# A two-helix minibinder for a Bacillota PTS EIIA domain

The site on this PTS EIIA type-2 domain-containing protein from Bacillota posed a mixed chemical problem. Leucines, alanines and a methionine formed a greasy surface, interrupted by histidines and bordered by arginines and glutamates. A binder had to cover the hydrocarbon without leaving polar groups buried and unpaired.

All structures and outcomes here came from computational prediction and may not match real binding.

Target: MSQIDLAEVLVKEAVILDAGNVASKQMVFACLASQFKKAGVIRDTDEYIKSLEERESIGSTFMGNFIALPHGRSETVIRPGIGFLRCKEPFRYQSFDEEGDVRYVFMLAVSKGEEGSNEHLRVLASLARLLAHREFIEKLEQVETYEELLAIVKTCQQEIAG

Starting binder, 65 residues: MDEELIKKKIEVEEIGAELEEALKKLADDPDQKHIAERLLRLFRPEFREAMRELDEALKKLKKRR

In silico complex, binder last:
């Protein structure tokens, strides 16, 4: 079972727990990509955002339950990273051919190329299983710090494995 | 070299099969059905792209023989 430890992939600088006045998906992309660059996850925010838009053009990243999972594969990604943004109020998330209300955005950056293909899928699969875990979703509203988010990620991954 | 790429392809197939099985079982729960189905729709293009990349790499190695 090739489950990635998501606690090692979560990017502290890209965890935003009290985002106000979120007006659009593009605002979230810019905000989290800026933090990914600050943390050394990506080299170039414009190149990374382009990869997000390319992925958006082939299928929706709206997951329901106020969750979106935008992601991009790009040569500008130095190491895999997950960013998280929780909005104070939901905003309309338009993705591909649909739209819905979103409060929780998980943004995944992964490297491109054959050496990264398996790691990319392990990270995405591990995150998908976590997002399908009811207890994890229920706890996201109550998180007040990065350390609390990290703790519920670890605990819920252990429960999924057990 | 062919063996290493074949191993990676088998791993991708296993990751995909395990996720499909886990999410399809979750879809039997009415409260979780919608998120499980959406996660499968999101994952499948990523799986197809990973498989395509590995198939192309294997094709290049066979040409160099």
């Amino acid at each position: 079972m090739s489950q990635i430890d998501l606690a090692e992939v979560l990017v502290k600088e890209a965890v935003i727990l009290d985002a106000g006045n979120v007006a659009s998906k593009q605002m979230v992309f810019a905000c989290l990509a800026s933090q990914f660059k600050k943390a050394g996850v990506i080299r170039d925010t414009d190149e990374y955002i382009k990869s997000l838009e390319e992925r958006e053009s082939i299928g929706s990243t709206f997951m329901g339950n106020f969750i979106a999972l935008p992601h991009g594969r790009s040569e500008t990604v130095i190491r895999p990273g997950i960013g998280f943004l929780r909005c104070k109020e939901p905003f309309r998330y338009q993705s591909f051919d649909e739209e819905g209300d979103v409060r929780y955005v998980f943004m995944l950056a992964v490297s491109k190329g054959e050496e990264g293909s398996n790691e990319h899928l392990r990270v995405l699969a591990s995150l998908a299983r976590l997002l399908a875990h009811r207890e994890f979703i229920e706890k996201l509203e109550q998180v007040e710090t990065y350390e609390e988010l990290l703790a519920i990620v670890k605990t819920c991954q252990q429960e999924i494995a057990g | 070299m062919d063996e290493e790429l074949i191993k990676k392809k088998i791993e991708v197939e296993e990751i995909g099969a395990e996720l499909e099985e886990a999410l399809k079982k979750l879809a039997d729960d009415p409260d979780q059905k919608h998120i499980a189905e959406r996660l499968l729709r999101l994952f499948r293009p990523e799986f197809r792209e990973a498989m395509r990349e590995l198939d192309e790499a294997l094709k290049k190695l066979k040409k160099r023989r």

Each variant was built on the running best and compared with it. Substituted residues are always the binder's, and their contact partners the target's.

## 1. Leu19→Lys + Leu42→His + Glu53→Asn

Leu19 in helix 1 touched target Ala125. In helix 2, Leu42 sat among Met63, Leu69, His71 and Leu124, while Glu53 bonded to Arg73 and Ser117. The variant ranked far worse. It had no reliable docked structure, plausibly because polar groups replaced both leucines while a salt-bridging charge disappeared.

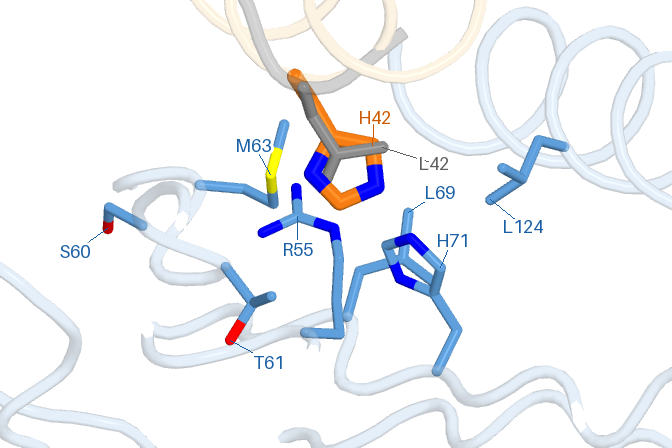
Leu42→His near Met63, Leu69, His71 and Leu124, with the old side chain gray, the new one orange and target residues blue. Each close-up shows one of several predicted models, with close polar atoms joined by dashes; the text goes by what most predictions agree on, which may be fewer bonds.

## 2. Glu18→Arg + Leu42→Phe + Glu49→Leu

Glu18 and Glu49 only grazed target Met1 and Arg73, respectively, whereas Leu42 was well surrounded. Predicted affinity was much lower. Arg18 and Leu49 found no stable partners. Phe42 kept leucine's neighbors and added Thr61, but binder Lys8 lost Asn118 and binder Glu11 lost Arg122. The larger ring may have shifted the binder.

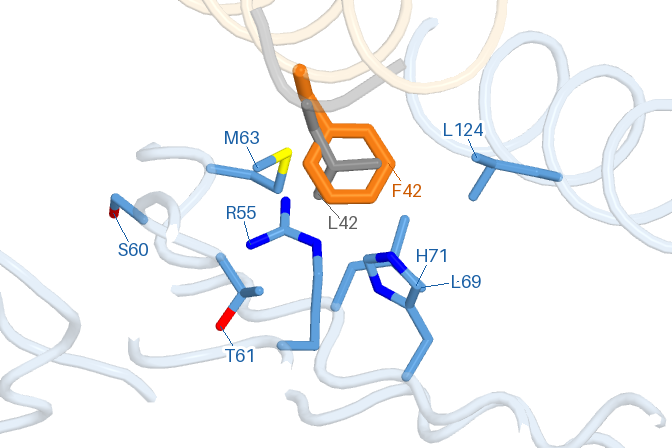
Leu42→Phe among target Thr61, Met63, Leu69, His71 and Leu124.

## 3. Ile35→Met + Leu42→Arg + Glu46→Gln + Ala50→Gly

Along helix 2, Ile35 skimmed the target's Met63 loop, Leu42 lay against Leu124, Glu46 bonded to Arg55, His71 and His120, and Ala50 touched Leu121. The predicted effect was strongly negative. Met35 met Met63 and Asn65, but Arg42 abandoned Leu69 and Leu124 for Glu98, Gln46 lost the salt bridge, and Gly50 hardly reached Leu121. The new polar bonds probably could not repay those losses.

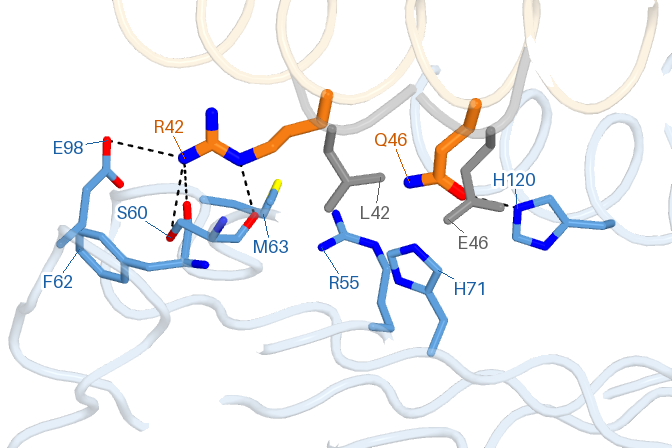
Leu42→Arg + Glu46→Gln with target Arg55, Met63, His71, Glu98 and His120.

## 4. Val12→Gln + Leu39→Phe + Glu49→Asp + Glu53→Asp

Val12 touched target Leu121, and Leu39 touched Met63, Ala128 and Ala132. Glu49 lay near Arg73, which Glu53 bridged. This combination ranked worse. Gln12 added a hydrogen bond to Asn118, Phe39 kept the same partners, and Asp49 stayed marginal. Asp53 retained Arg73 but lost Ser117, and binder Lys8 lost Glu115, either of which may have mattered.

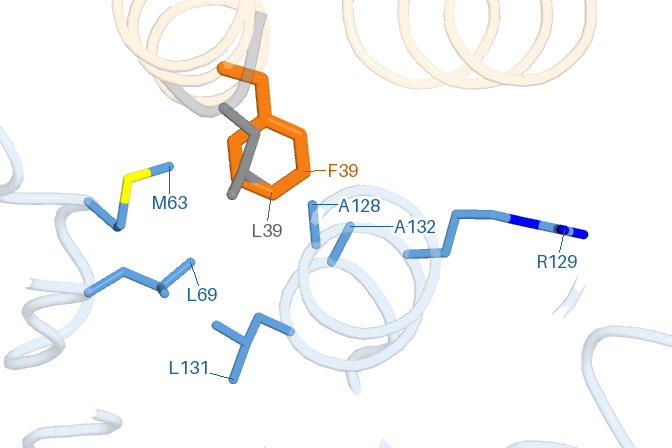
Leu39→Phe beside target Met63, Ala128 and Ala132.

## 5. Lys8→Arg + Glu11→Asn + Leu39→Trp + Glu53→Ile

Lys8, Glu11 and Glu53 formed salt bridges with target Glu115, Arg122 and Arg73, respectively, and Leu39 lay between Met63 and Ala128. The set was predicted to be harmful. Trp39 extended to Leu69, Leu127 and Leu131, and Ile53 met Gly113 and Glu114. However, none of the new residues kept those salt bridges, which likely outweighed the extra packing.

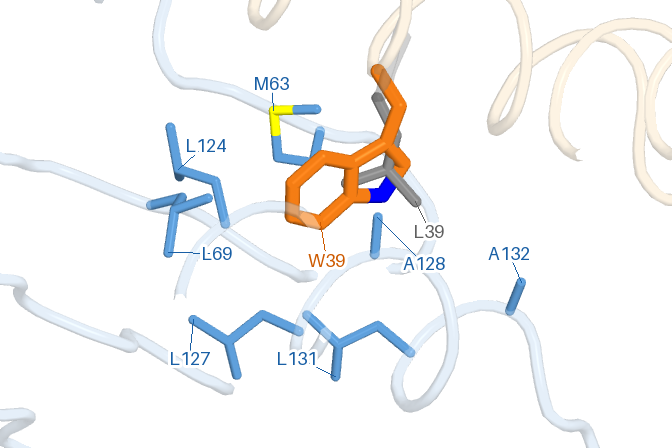
Leu39→Trp among target Met63, Leu69, Leu127, Ala128 and Leu131.

## 6. Glu11→Val + Leu26→Lys + Arg38→Thr + Glu53→Gln

Glu11 and Glu53 paired with target arginines, and Leu26 in the binder's loop touched Ala132. Arg38 held Phe62, Met63 and Glu98. Predicted affinity fell sharply. Thr38 kept only Met63 and Val11 only Asn118, while Lys26 and Gln53 made glancing contact. Losing charge pairs across the site was the likely cost.

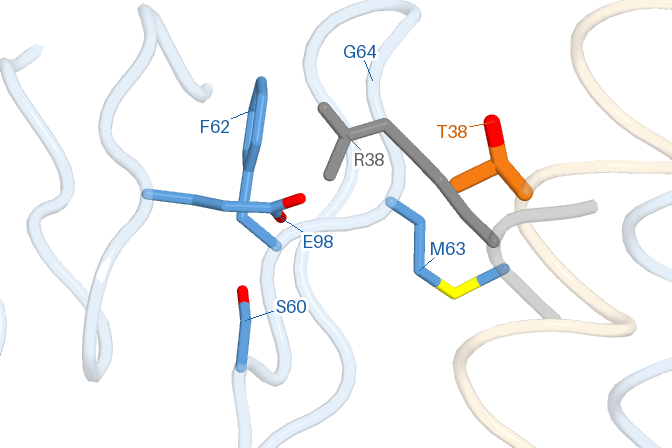
Arg38→Thr beside target Phe62, Met63 and Glu98.

## 7. Phe47→Asn + Ala50→Asn + Ala57→Ser

In helix 2, Phe47 brushed target Leu121, Ala50 rested against it, and Ala57 had no consistent partner. The variant ranked far worse, and its placement on the target was uncertain. Asparagine suits neither a helix nor a leucine surface, so both folding and docking may have suffered.

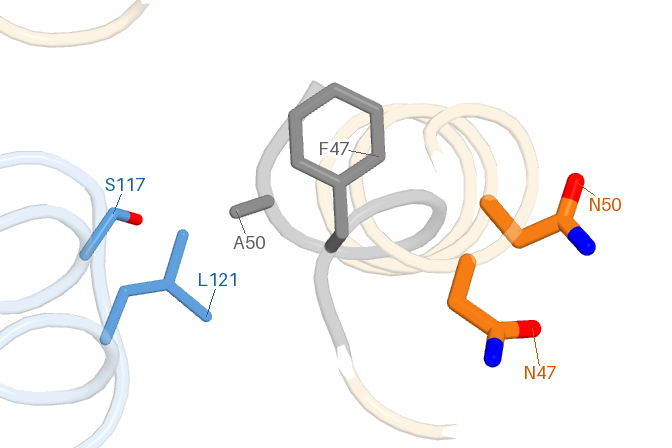
Phe47→Asn + Ala50→Asn laid onto the earlier design's pose, near target Ser117 and Leu121.

## 8. Leu26→Arg + Pro45→Phe + Phe47→Tyr

Leu26 touched target Ala132, Pro45 in helix 2 had no regular contact, and Phe47 skimmed Leu121. Predicted affinity was higher, and all three substitutions entered the running best. Arg26 hydrogen-bonded to His133, Phe45 lay against Arg55 and Ile58, and Tyr47 remained peripheral. Binder Asp31 also gained a salt bridge with Arg134. Replacing proline may have steadied the helix while covering new surface, though no substitution was tested alone.

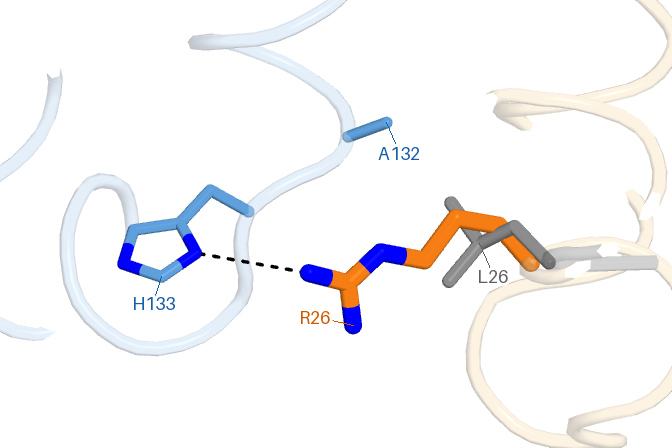
Leu26→Arg near target Ala132 and His133.

## 9. Leu39→Ile + Ala50→Pro + Glu53→Met

Leu39 contacted target Met63, Ala128, Leu131 and Ala132, Ala50 touched Leu121, and Glu53 bonded to Arg73 and Ser117. These changes were predicted to be very harmful. Ile39 preserved its partners, but Pro50 left Leu121 and Met53 engaged nothing consistently. A proline-distorted helix and the missing salt bridge were the likelier causes.

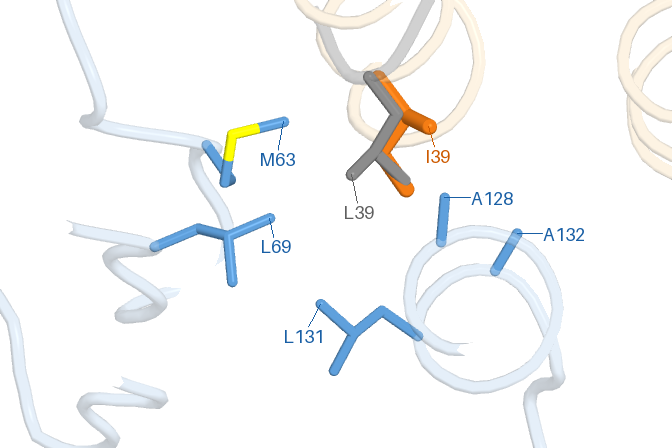
Leu39→Ile among target Met63, Ala128, Leu131 and Ala132.

## 10. Leu19→Phe + Leu23→Trp + Leu54→His + Ala57→Tyr

In helix 1, Leu19 touched target Ala125, Ala128 and Arg129, and Leu23 just reached Ala128 and Ala132. In helix 2, Leu54 and Ala57 grazed Glu114. The predicted effect was positive, and this variant became the running best.

Phe19 kept its partners, and Trp23 covered Ala128, Arg129 and Ala132. His54 met Glu114 and hydrogen-bonded to Asn118, while Tyr57 bonded to the backbone of Gly113 and Glu114. The small target alanines probably left room for broad rings, although the credit could not be divided.

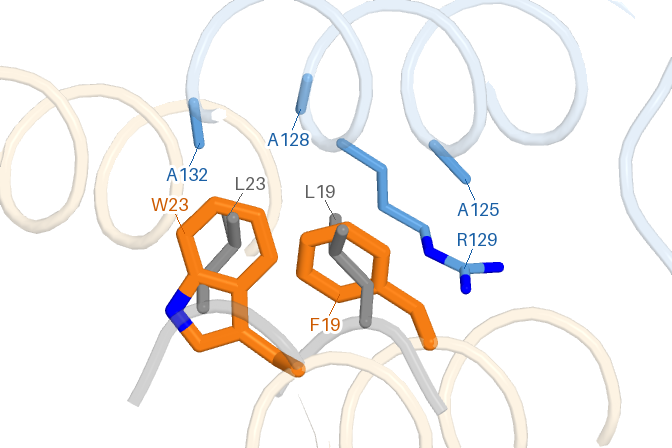
Leu19→Phe + Leu23→Trp over target Ala125, Ala128, Arg129 and Ala132.

## 11. Arg41→Lys + Glu46→Asp + Ala50→Ile + Tyr57→Ala

Arg41 paired with target Glu98, and Glu46 with Arg55 and His71. Ala50 touched Leu121, and Tyr57 held Gly113 and Glu114. Predicted affinity was essentially unchanged, so the running best stayed. Lys41 and Ala57 largely let go, Asp46 kept the polar network, and Ile50 added Arg73, Ser117 and His120. Either gains offset losses, or the lost contacts mattered little.

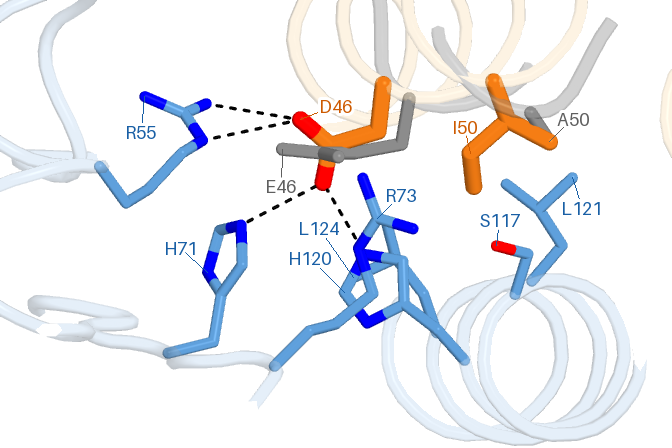
Glu46→Asp + Ala50→Ile with target Arg55, His71, Arg73, His120 and Leu121.

## 12. Glu18→Asp + Phe19→Leu + Glu46→Asp

Glu18 hydrogen-bonded to target Ser2, Phe19 spanned Ala125, Ala128 and Arg129, and Glu46 bridged to Arg55. The result ranked far worse. Asp18 traded Ser2 for Met1, Leu19 lost Ala125, and binder Ile15 slipped off Leu121. Asp46 kept its bonds and had been tolerated in variant 11, so the helix 1 changes were the more probable cause.

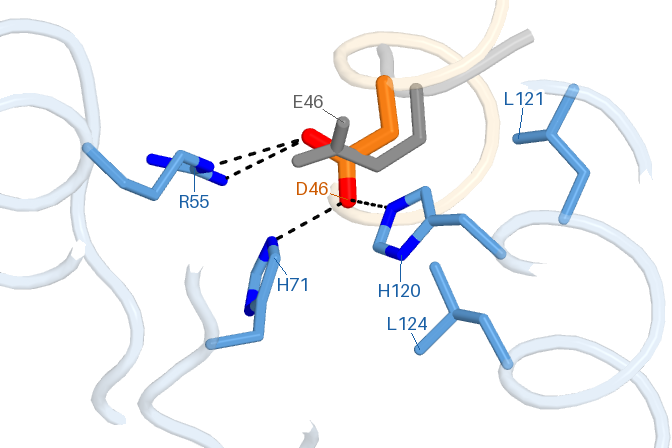
Glu46→Asp beside target Arg55, His71, His120 and Leu124.

## 13. Phe19→Leu + Gln32→Ser + Phe45→Gln

Phe19 covered target Ala125, Ala128 and Arg129, the loop residue Gln32 contacted Asn65 and Arg134, and Phe45 touched Arg55 and Ile58. Predicted affinity was far lower. Ser32 lost the Asn65 bond, and Gln45 bonded only to Ile58's backbone. Leu19 again lost Ala125, and helix 1 loosened around Asn118, suggesting that the phenylalanine helped seat this helix.

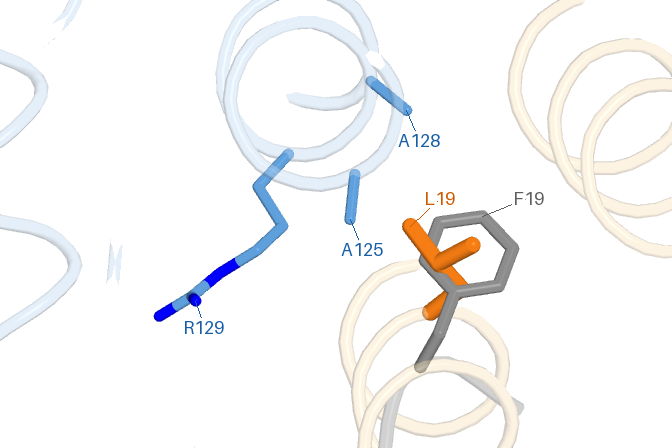
Phe19→Leu near target Ala125, Ala128 and Arg129, with the old binder laid onto the new pose.

## 14. Phe45→Gln + Glu46→Asp + Ala50→Ile

Phe45 touched target Arg55 and Ile58, Glu46 bonded to Arg55 and His71, and Ala50 met Leu121. The combination was predicted to be harmless but no improvement, and was not kept. Gln45 made little contact, Asp46 preserved the salt bridge, and Ile50 added Arg73 and Ser117. Unless Ile50 compensated, the ring at 45 was dispensable, pointing to positions 19 or 32 in variant 13.

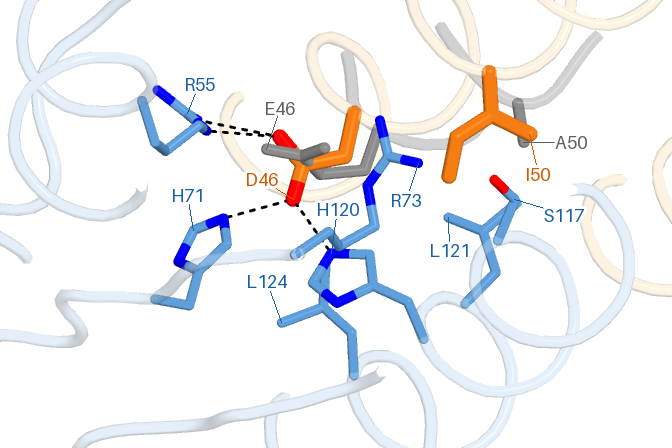
Glu46→Asp + Ala50→Ile among target Arg55, His71, Arg73, Ser117 and Leu121.

## 15. Glu11→Gly + Ile35→Val + Phe45→Gly + Tyr57→Asn

Glu11 bonded to target Asn118 and Arg122, and Ile35 contacted Met63, Asn65 and Ile67. Phe45 lay against Arg55 and Ile58, and Tyr57 against Gly113 and Glu114. The predicted effect was negative. Both glycines gave up their interactions, Val35 touched only Gly64 and Asn65, and Asn57 bonded to Glu114. Reduced contact and more flexible helices could both have contributed.

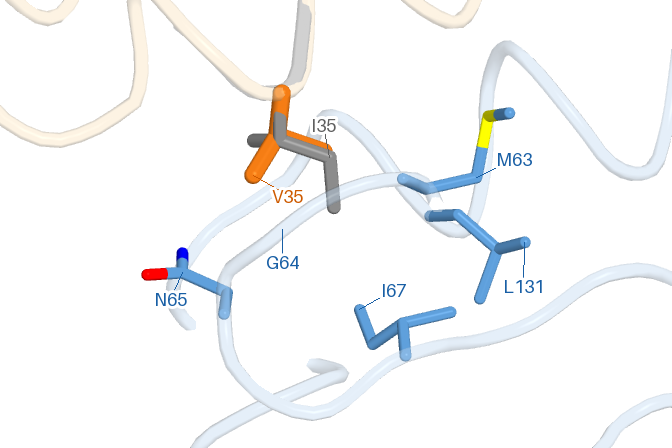
Ile35→Val beside target Met63, Gly64, Asn65 and Ile67.

## 16. Lys8→Gln + Trp23→Val + Phe45→Tyr + Glu53→Trp

Lys8 made a backbone hydrogen bond with target Asn118, and Trp23 covered Ala128, Arg129 and Ala132. Phe45 touched Arg55 and Ile58, and Glu53 bonded to Arg73 and Ser117. This variant ranked worse. Gln8 kept its bond, but Val23 retained only Ala132, Tyr45 only Ile58, and Trp53 turned to Glu115 and Gly116. The losses at 23 and 53 seemed the most likely explanation.

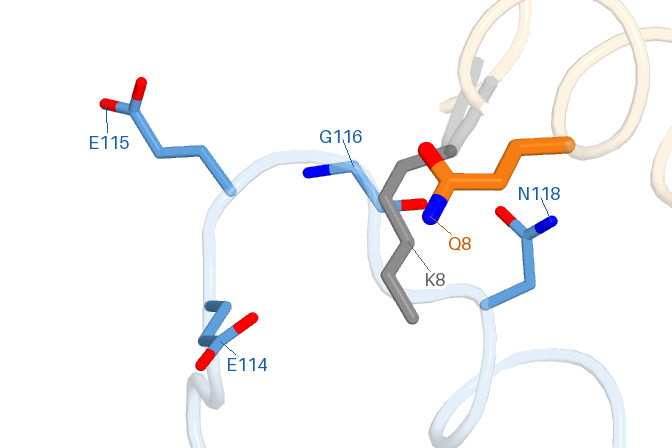
Lys8→Gln near target Glu114, Glu115 and Asn118.

## 17. Lys8→Leu + Trp23→Leu + Gln32→Thr + His54→Lys

Lys8 and His54 bonded to target Asn118, Trp23 spanned Ala128, Arg129 and Ala132, and Gln32 bonded to Asn65. Predicted affinity was lower. Leu8 gained packing with Glu114 and Glu115, and Lys54 formed a salt bridge with Glu114. However, Leu23 lost both alanines, Thr32 lost Asn65, and binder Ile35 left Met63 and Ile67. Loosening around the binder's loop apparently outweighed the gains.

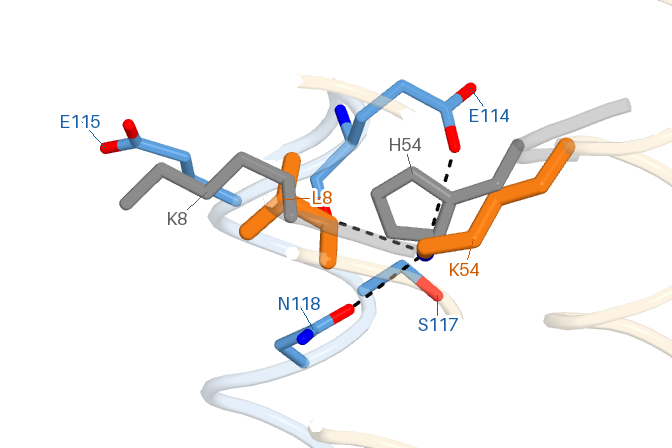
Lys8→Leu + His54→Lys with target Glu114, Glu115 and Asn118.

## The final design

Variant 10 was the overall best. It carried Leu19→Phe + Leu23→Trp + Leu26→Arg + Pro45→Phe + Phe47→Tyr + Leu54→His + Ala57→Tyr and ranked far better than the start, with a confidently predicted interface.

Final binder: MDEELIKKKIEVEEIGAEFEEAWKKRADDPDQKHIAERLLRLFRFEYREAMREHDEYLKKLKKRR

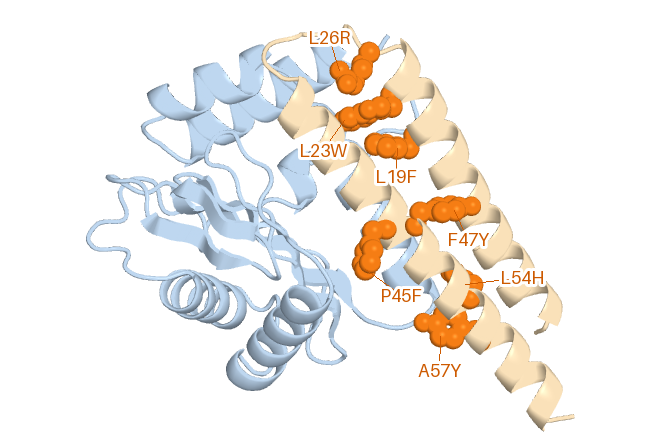
The whole final complex, with the target pale blue, the binder pale orange and side chains that differ from the start as orange spheres.

## What this target wants

Because substitutions came in groups, these preferences are inferences. The predictions favored a hydrophobic center, with binder Val12, Ile15, Ile35, Leu39, Leu42 and Phe43 covering target Met63 and the helix face from Leu121 to Ala132. Leucine fared best at 39 and 42, as did aromatic rings at 19 and 23 over the target's alanines.

Around that center, they favored binder Glu11 opposite target Arg122, Glu53 opposite Arg73, Arg38 opposite Glu98, and Gln32 reaching Asn65. Position 46 accepted either acid against Arg55, and position 50 accepted alanine or isoleucine. The rings at 45 and 57 appeared replaceable, at least alongside Ile50.

The predictions disfavored polar or larger side chains at 42, smaller ones at 19, 23 and 32, and glycine, proline or asparagine at 50. Every variant that replaced Glu11 or Glu53 also ranked worse, so both are best left paired with their arginines.